The target was the PEP-CTERM motif protein from Betaproteobacteria.

Target sequence: MKDSLRNIAAAVALTVTAAGAAHAASVTVQFPTSAATVVGSVGLIGPTQIGYFWSVARGDLVSQAYPGTGLFGASSLSMDLNVSFNNLSSGDSVNWDVLVNNVDVGDWSWSSADGTGLTNIALSFAPIAGEFSSLALVVKNEVPGGNGSIALGLDTRTTVFNDVPEPATLLLLGLTMAGLAATRRR

Starting minibinder sequence: RSREELKKEIKELIEIFLEADREYREFAKNNPDKAEVKAFAKKLNAENLPPFARLVAAQQELAAQ

All structures and binding outcomes described here were computed, not measured.

The first mutant combined I14Y and F17L in helix 1 and was expected to be a much stronger binder than the starting design, which could not be reliably placed on the target. Y14 lay against target F85 and T116 and hydrogen-bonded to the backbone of target N86, while L17 also met F85. Tyrosine offers both a broad ring and a hydroxyl, which plausibly suited this partly polar patch, although the gain belonged to the two replacements together. This mutant became the incumbent, the best design so far.

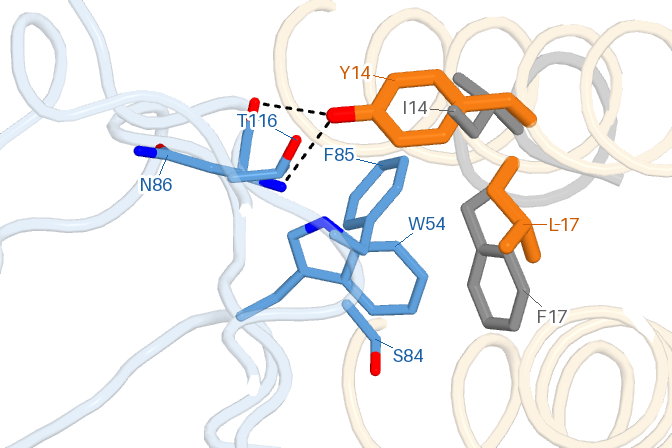
I14Y and F17L beside target W54, S84, F85, N86 and T116, with old side chains in gray, new ones in orange and target residues in blue. Dashes in these pictures mark polar contacts in a single prediction; a bond that most other predictions lack is treated as absent in the text.

Y14V was expected to be a much weaker binder than the incumbent. Valine only grazed target F85, and both the contact with T116 and the hydrogen bond to the N86 backbone disappeared. The short, branched side chain apparently lacked the reach of tyrosine, and it had no hydroxyl to offer.

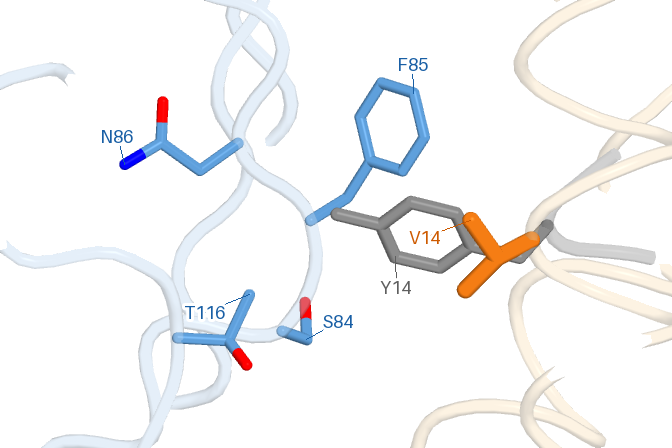
Y14V with target S84, F85, N86 and T116.

In helix 2, Q59S gave a far weaker predicted binder. Q59 had rested against target S84 and hydrogen-bonded to its backbone, whereas the serine mutant had no dependable binding mode. Serine is also polar, so the particular length and amide geometry of glutamine probably mattered.

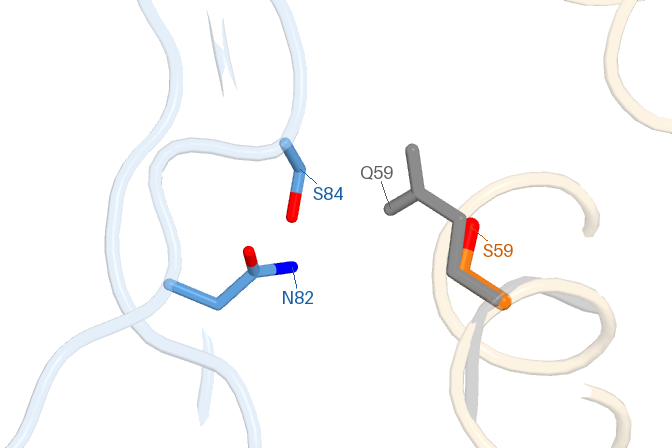
Q59S, overlaid on the incumbent's pose, with target N82 and S84.

A much weaker binder was also expected from D21Q in helix 1. D21 had contacted target W54 and N87 and formed a hydrogen bond with N87. With glutamine, which is longer and uncharged, the complex could not be modelled with confidence, suggesting that the site depended on the charge of aspartate, its compactness, or both.

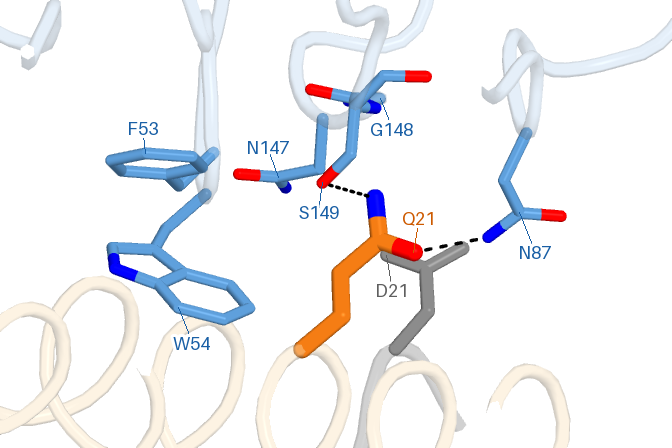
D21Q with target F53, W54, N87, N147, G148 and S149.

The helix 1 mutant L18N was predicted to be a far weaker binder. L18 had nestled against target F85 and N87, and no trustworthy complex emerged without it. Asparagine is similar in size, but its polar amide was presumably a poor substitute for hydrocarbon next to the F85 ring.

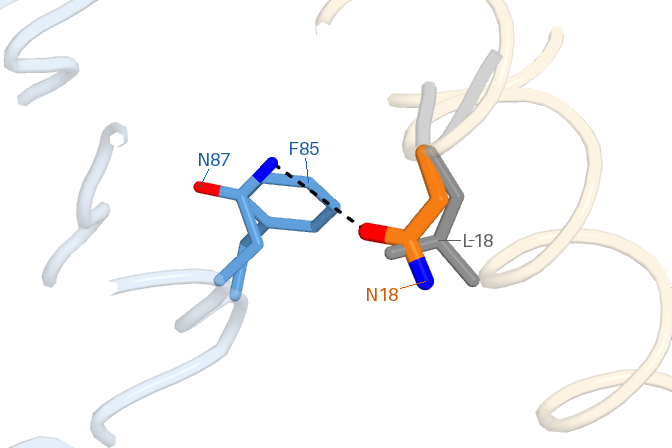
L18N with target F85 and N87.

With Y14K, the design was expected to be a much weaker binder. The incumbent's tyrosine had bridged target F85, T116 and the N86 backbone, but the lysine mutant had no well-defined position on the target. Lysine has length and can donate hydrogen bonds, so this result and that of valine together pointed to a preference for the rigid, flat tyrosine side chain.

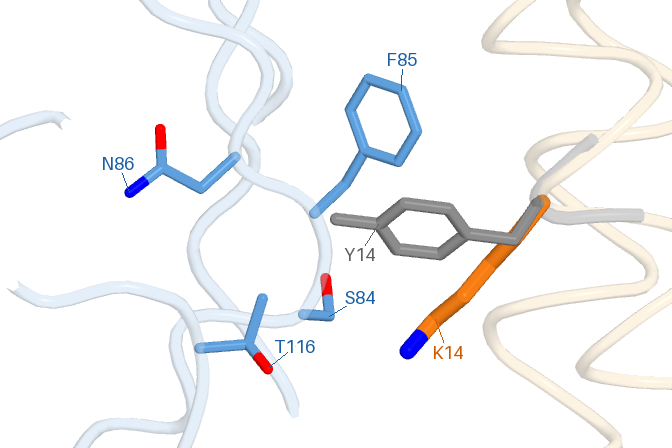
Y14K with target S84, F85, N86 and T116.

Pairing F52D with Q59H in helix 2 produced a far weaker predicted binder, whose placement was uncertain. F52 had sat among target I45, F53 and A151, a nonpolar setting likely to disfavor a carboxylate. Histidine, meanwhile, may have been unable to reproduce the hydrogen bond from Q59 to the backbone of target S84. Either replacement could have been responsible.

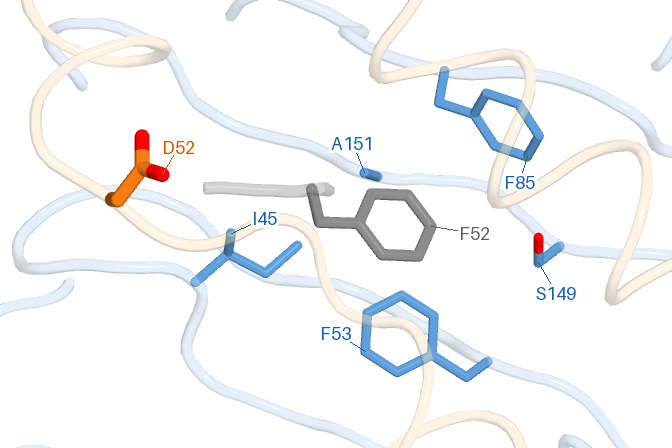
F52D, overlaid on the incumbent's pose, with target I45, F53, F85, S149 and A151.

The mutant carrying Y24L in helix 1 and F52L in helix 2 was expected to be a weaker binder. Both leucines kept their predecessors' partners: target W54 for position 24, and target I45, F53 and A151 for position 52. Smaller aliphatic side chains may have covered these surfaces less fully than the rings did, but the effects of the two replacements could not be separated.

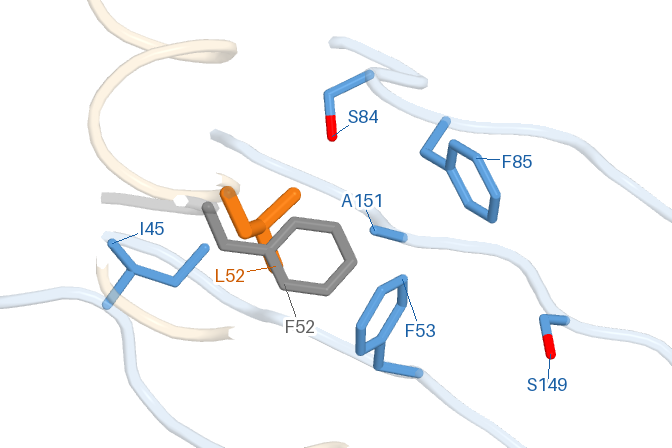
F52L with target I45, F53, S84, F85, S149 and A151.

Restoring the original phenylalanine with L17F, together with K34T in helix 2, yielded a much weaker predicted binder. F17 contacted target F85 just as L17 had, and neither lysine nor threonine at position 34 engaged the target consistently. The contacts therefore did not explain the loss, and it could not be assigned to either replacement alone.

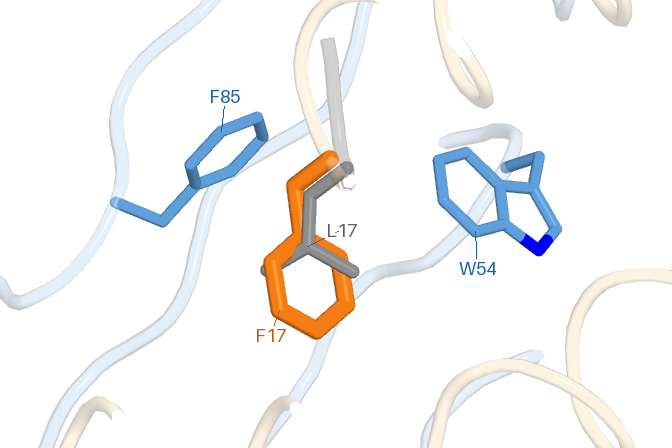
L17F with target W54 and F85.

Y24M was expected to be about as strong a binder as the incumbent, which was retained. Methionine preserved the contact with target W54 and also reached S55. Elsewhere, binder D21 exchanged target W54 for F85, binder F52 lost target F53, and binder A41 and N45 gained target S41 and G43, respectively. These shifts may have offset one another, and an aromatic ring did not appear essential at position 24.

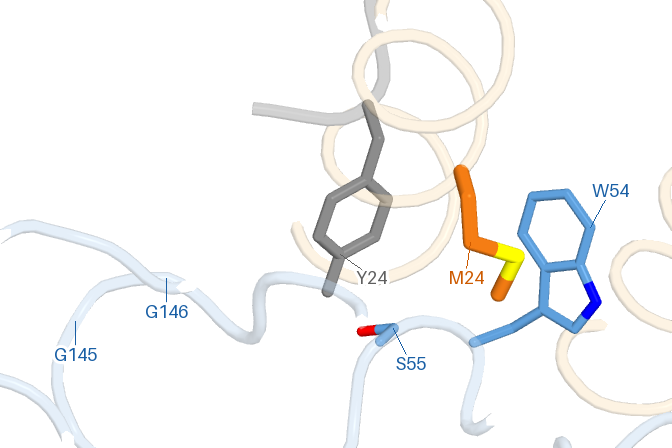
Y24M with target W54, S55, G145 and G146.

For K34Y, the prediction was a far weaker binder, with no reliable arrangement of the complex. K34 had made no persistent contact with the target, so no lost interaction accounted for this result. An indirect effect on the binder's fold or docking was possible but unproven.

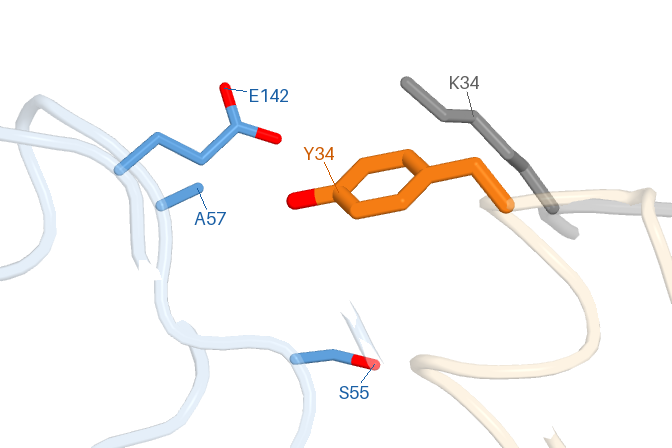
K34Y, overlaid on the incumbent's pose, with target S55, A57 and E142.

D21E was expected to be a weaker binder. Glutamate kept the contacts with target W54 and N87, including the hydrogen bond to N87, and added hydrogen bonds to the side chain and backbone of target S149. The extra bonds thus brought no net benefit, perhaps because the longer side chain was strained or lost flexibility. Its milder penalty relative to glutamine suggested that both negative charge and short length were useful here.

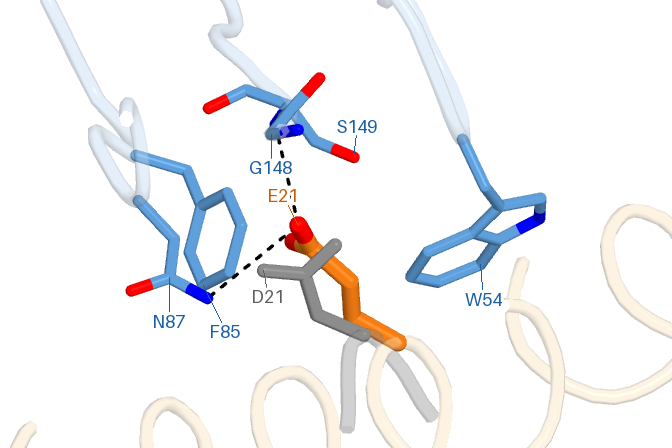
D21E with target W54, F85, N87, G148 and S149.

The helix 2 replacement A41V made for a much weaker predicted binder. Alanine had only brushed target W54, whereas valine pressed against it. Binder Y24, N45 and L49 gained contacts with target S55, I45 and G46, respectively, but binder D21 lost its packing against target N87. The added bulk may have nudged the binder out of a better fit.

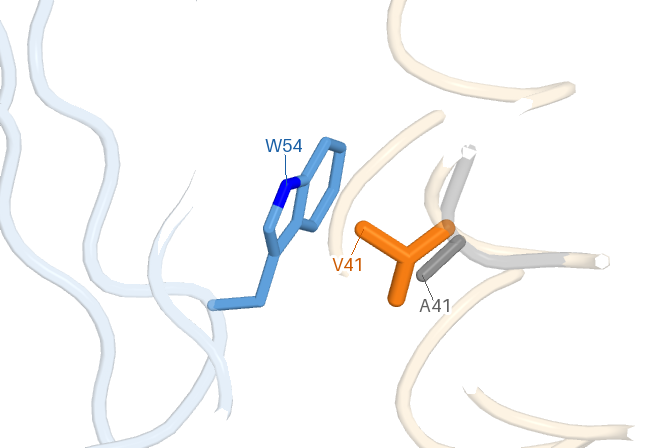
A41V with target W54, the incumbent being overlaid on the mutant's pose.

Q59F was likewise expected to be a far weaker binder, and its docking was unresolved. Phenylalanine has no side-chain group able to replace the hydrogen bond from glutamine to the backbone of target S84. As with serine and the histidine-containing mutant, the result was consistent with a need for an amide at the reach of glutamine.

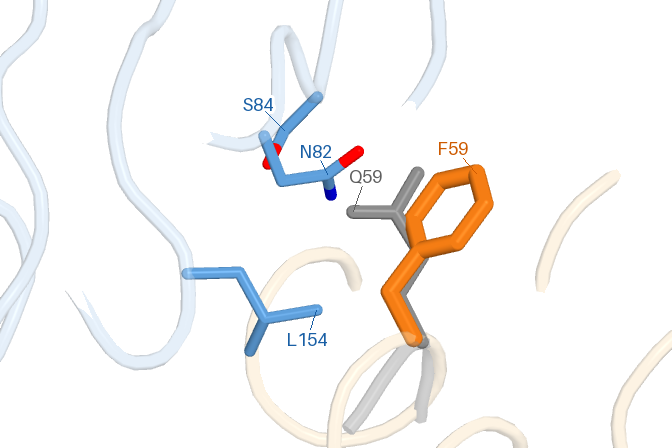
Q59F, overlaid on the incumbent's pose, with target N82, S84 and L154.

N45Q, in helix 2, was expected to be a stronger binder. Asparagine had made only glancing contact with target F53 and W54, and glutamine remained in light contact with both while extending toward target G43. One turn away, the backbone of binder A41 gained a hydrogen bond to target W54, so the benefit may have come from a subtle reseating of the helix. This mutant became the incumbent.

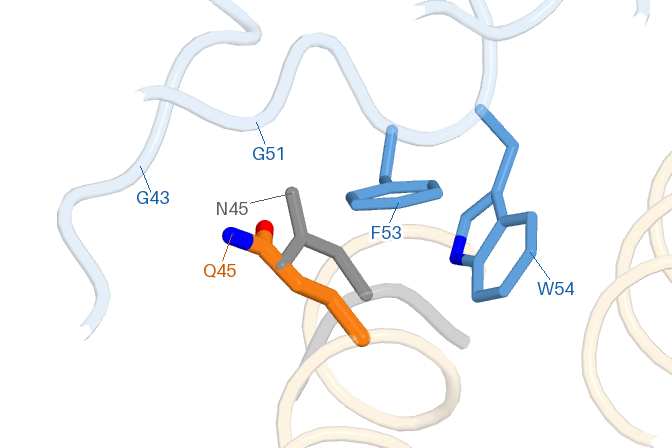
N45Q with target G43, G51, F53 and W54.

On that background, F52M gave a weaker predicted binder. Methionine still met target I45 and F53 but no longer reached A151. In keeping with the leucine- and aspartate-containing mutants, this suggested that the hydrophobic site was best filled by a broad aromatic ring.

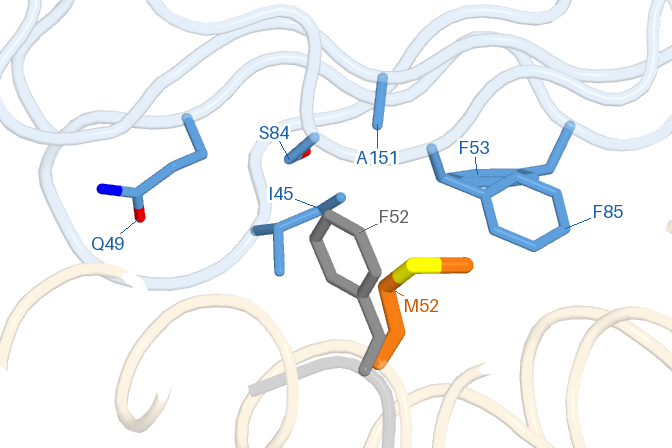
F52M with target I45, Q49, F53, S84, F85 and A151.

A stronger binder was expected from V56N in helix 2. Valine had contacted only target Q49, whereas asparagine kept that contact, added S84 and hydrogen-bonded to N82. An amide probably suited these polar strand residues better than a hydrocarbon did. In addition, binder F52 gained target W54 and F85, and binder R25 gained target N147, although binder Q60 lost target L154. The replacement was carried forward.

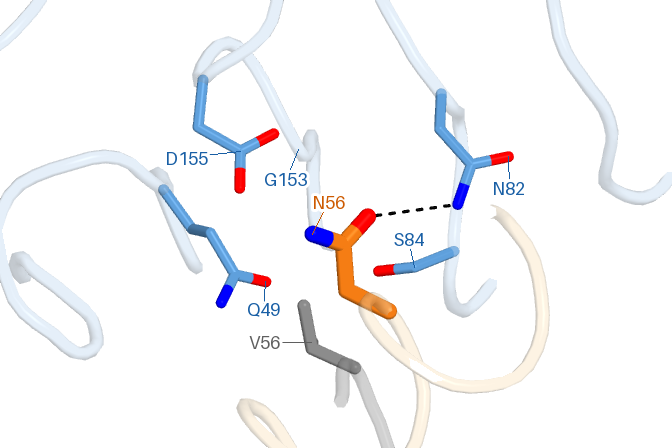
V56N with target Q49, N82, S84, G153 and D155.

The best design overall carried I14Y, F17L, N45Q and V56N. It had a confidently modelled interface and was expected to be a much stronger binder than the starting design.

Final sequence: RSREELKKEIKELYEILLEADREYREFAKNNPDKAEVKAFAKKLQAENLPPFARLNAAQQELAAQ

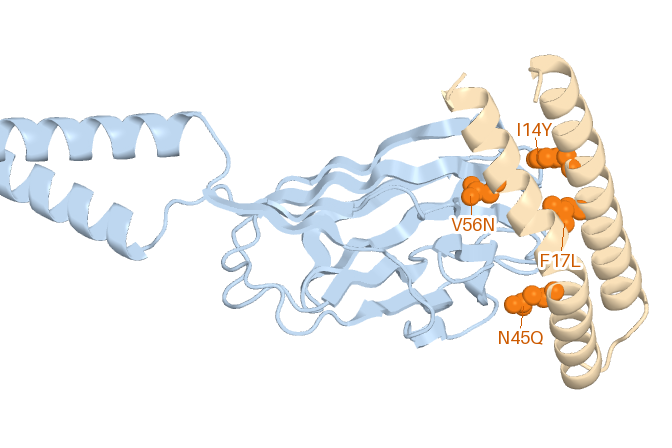
The final complex, with the target in pale blue, the binder in pale orange and side chains that differ from the start as orange spheres.

Overall, the predictions favored a binder that covered the target's aromatic residues F53, W54 and F85 and surrounded them with well-placed hydrogen bonds. Around target F85, the preferred binder residues were tyrosine at 14, which also bonded to the target N86 backbone, and leucine at 18. Leucine at 17 served there too, though it was never tested alone. Phenylalanine at binder position 52 spanned all three target rings as well as I45 and A151. Beside target W54, the binder did best with a small alanine at 41 and glutamine at 45, while either tyrosine or methionine sufficed at 24. The polar contacts called for aspartate at binder position 21, facing target N87 and S149, and for asparagine at 56 and glutamine at 59, facing target N82 and S84.

The predictions disfavored giving up the rings at binder positions 14 and 52, placing a polar amide at 18, lengthening the side chain at 21, adding bulk at 41 and replacing the glutamine at 59. Both mutants that altered binder K34 also fared poorly, despite its lack of lasting target contact. Additional contacts alone did not ensure stronger predicted binding, which appeared to depend on matching side-chain length and shape as well as polarity.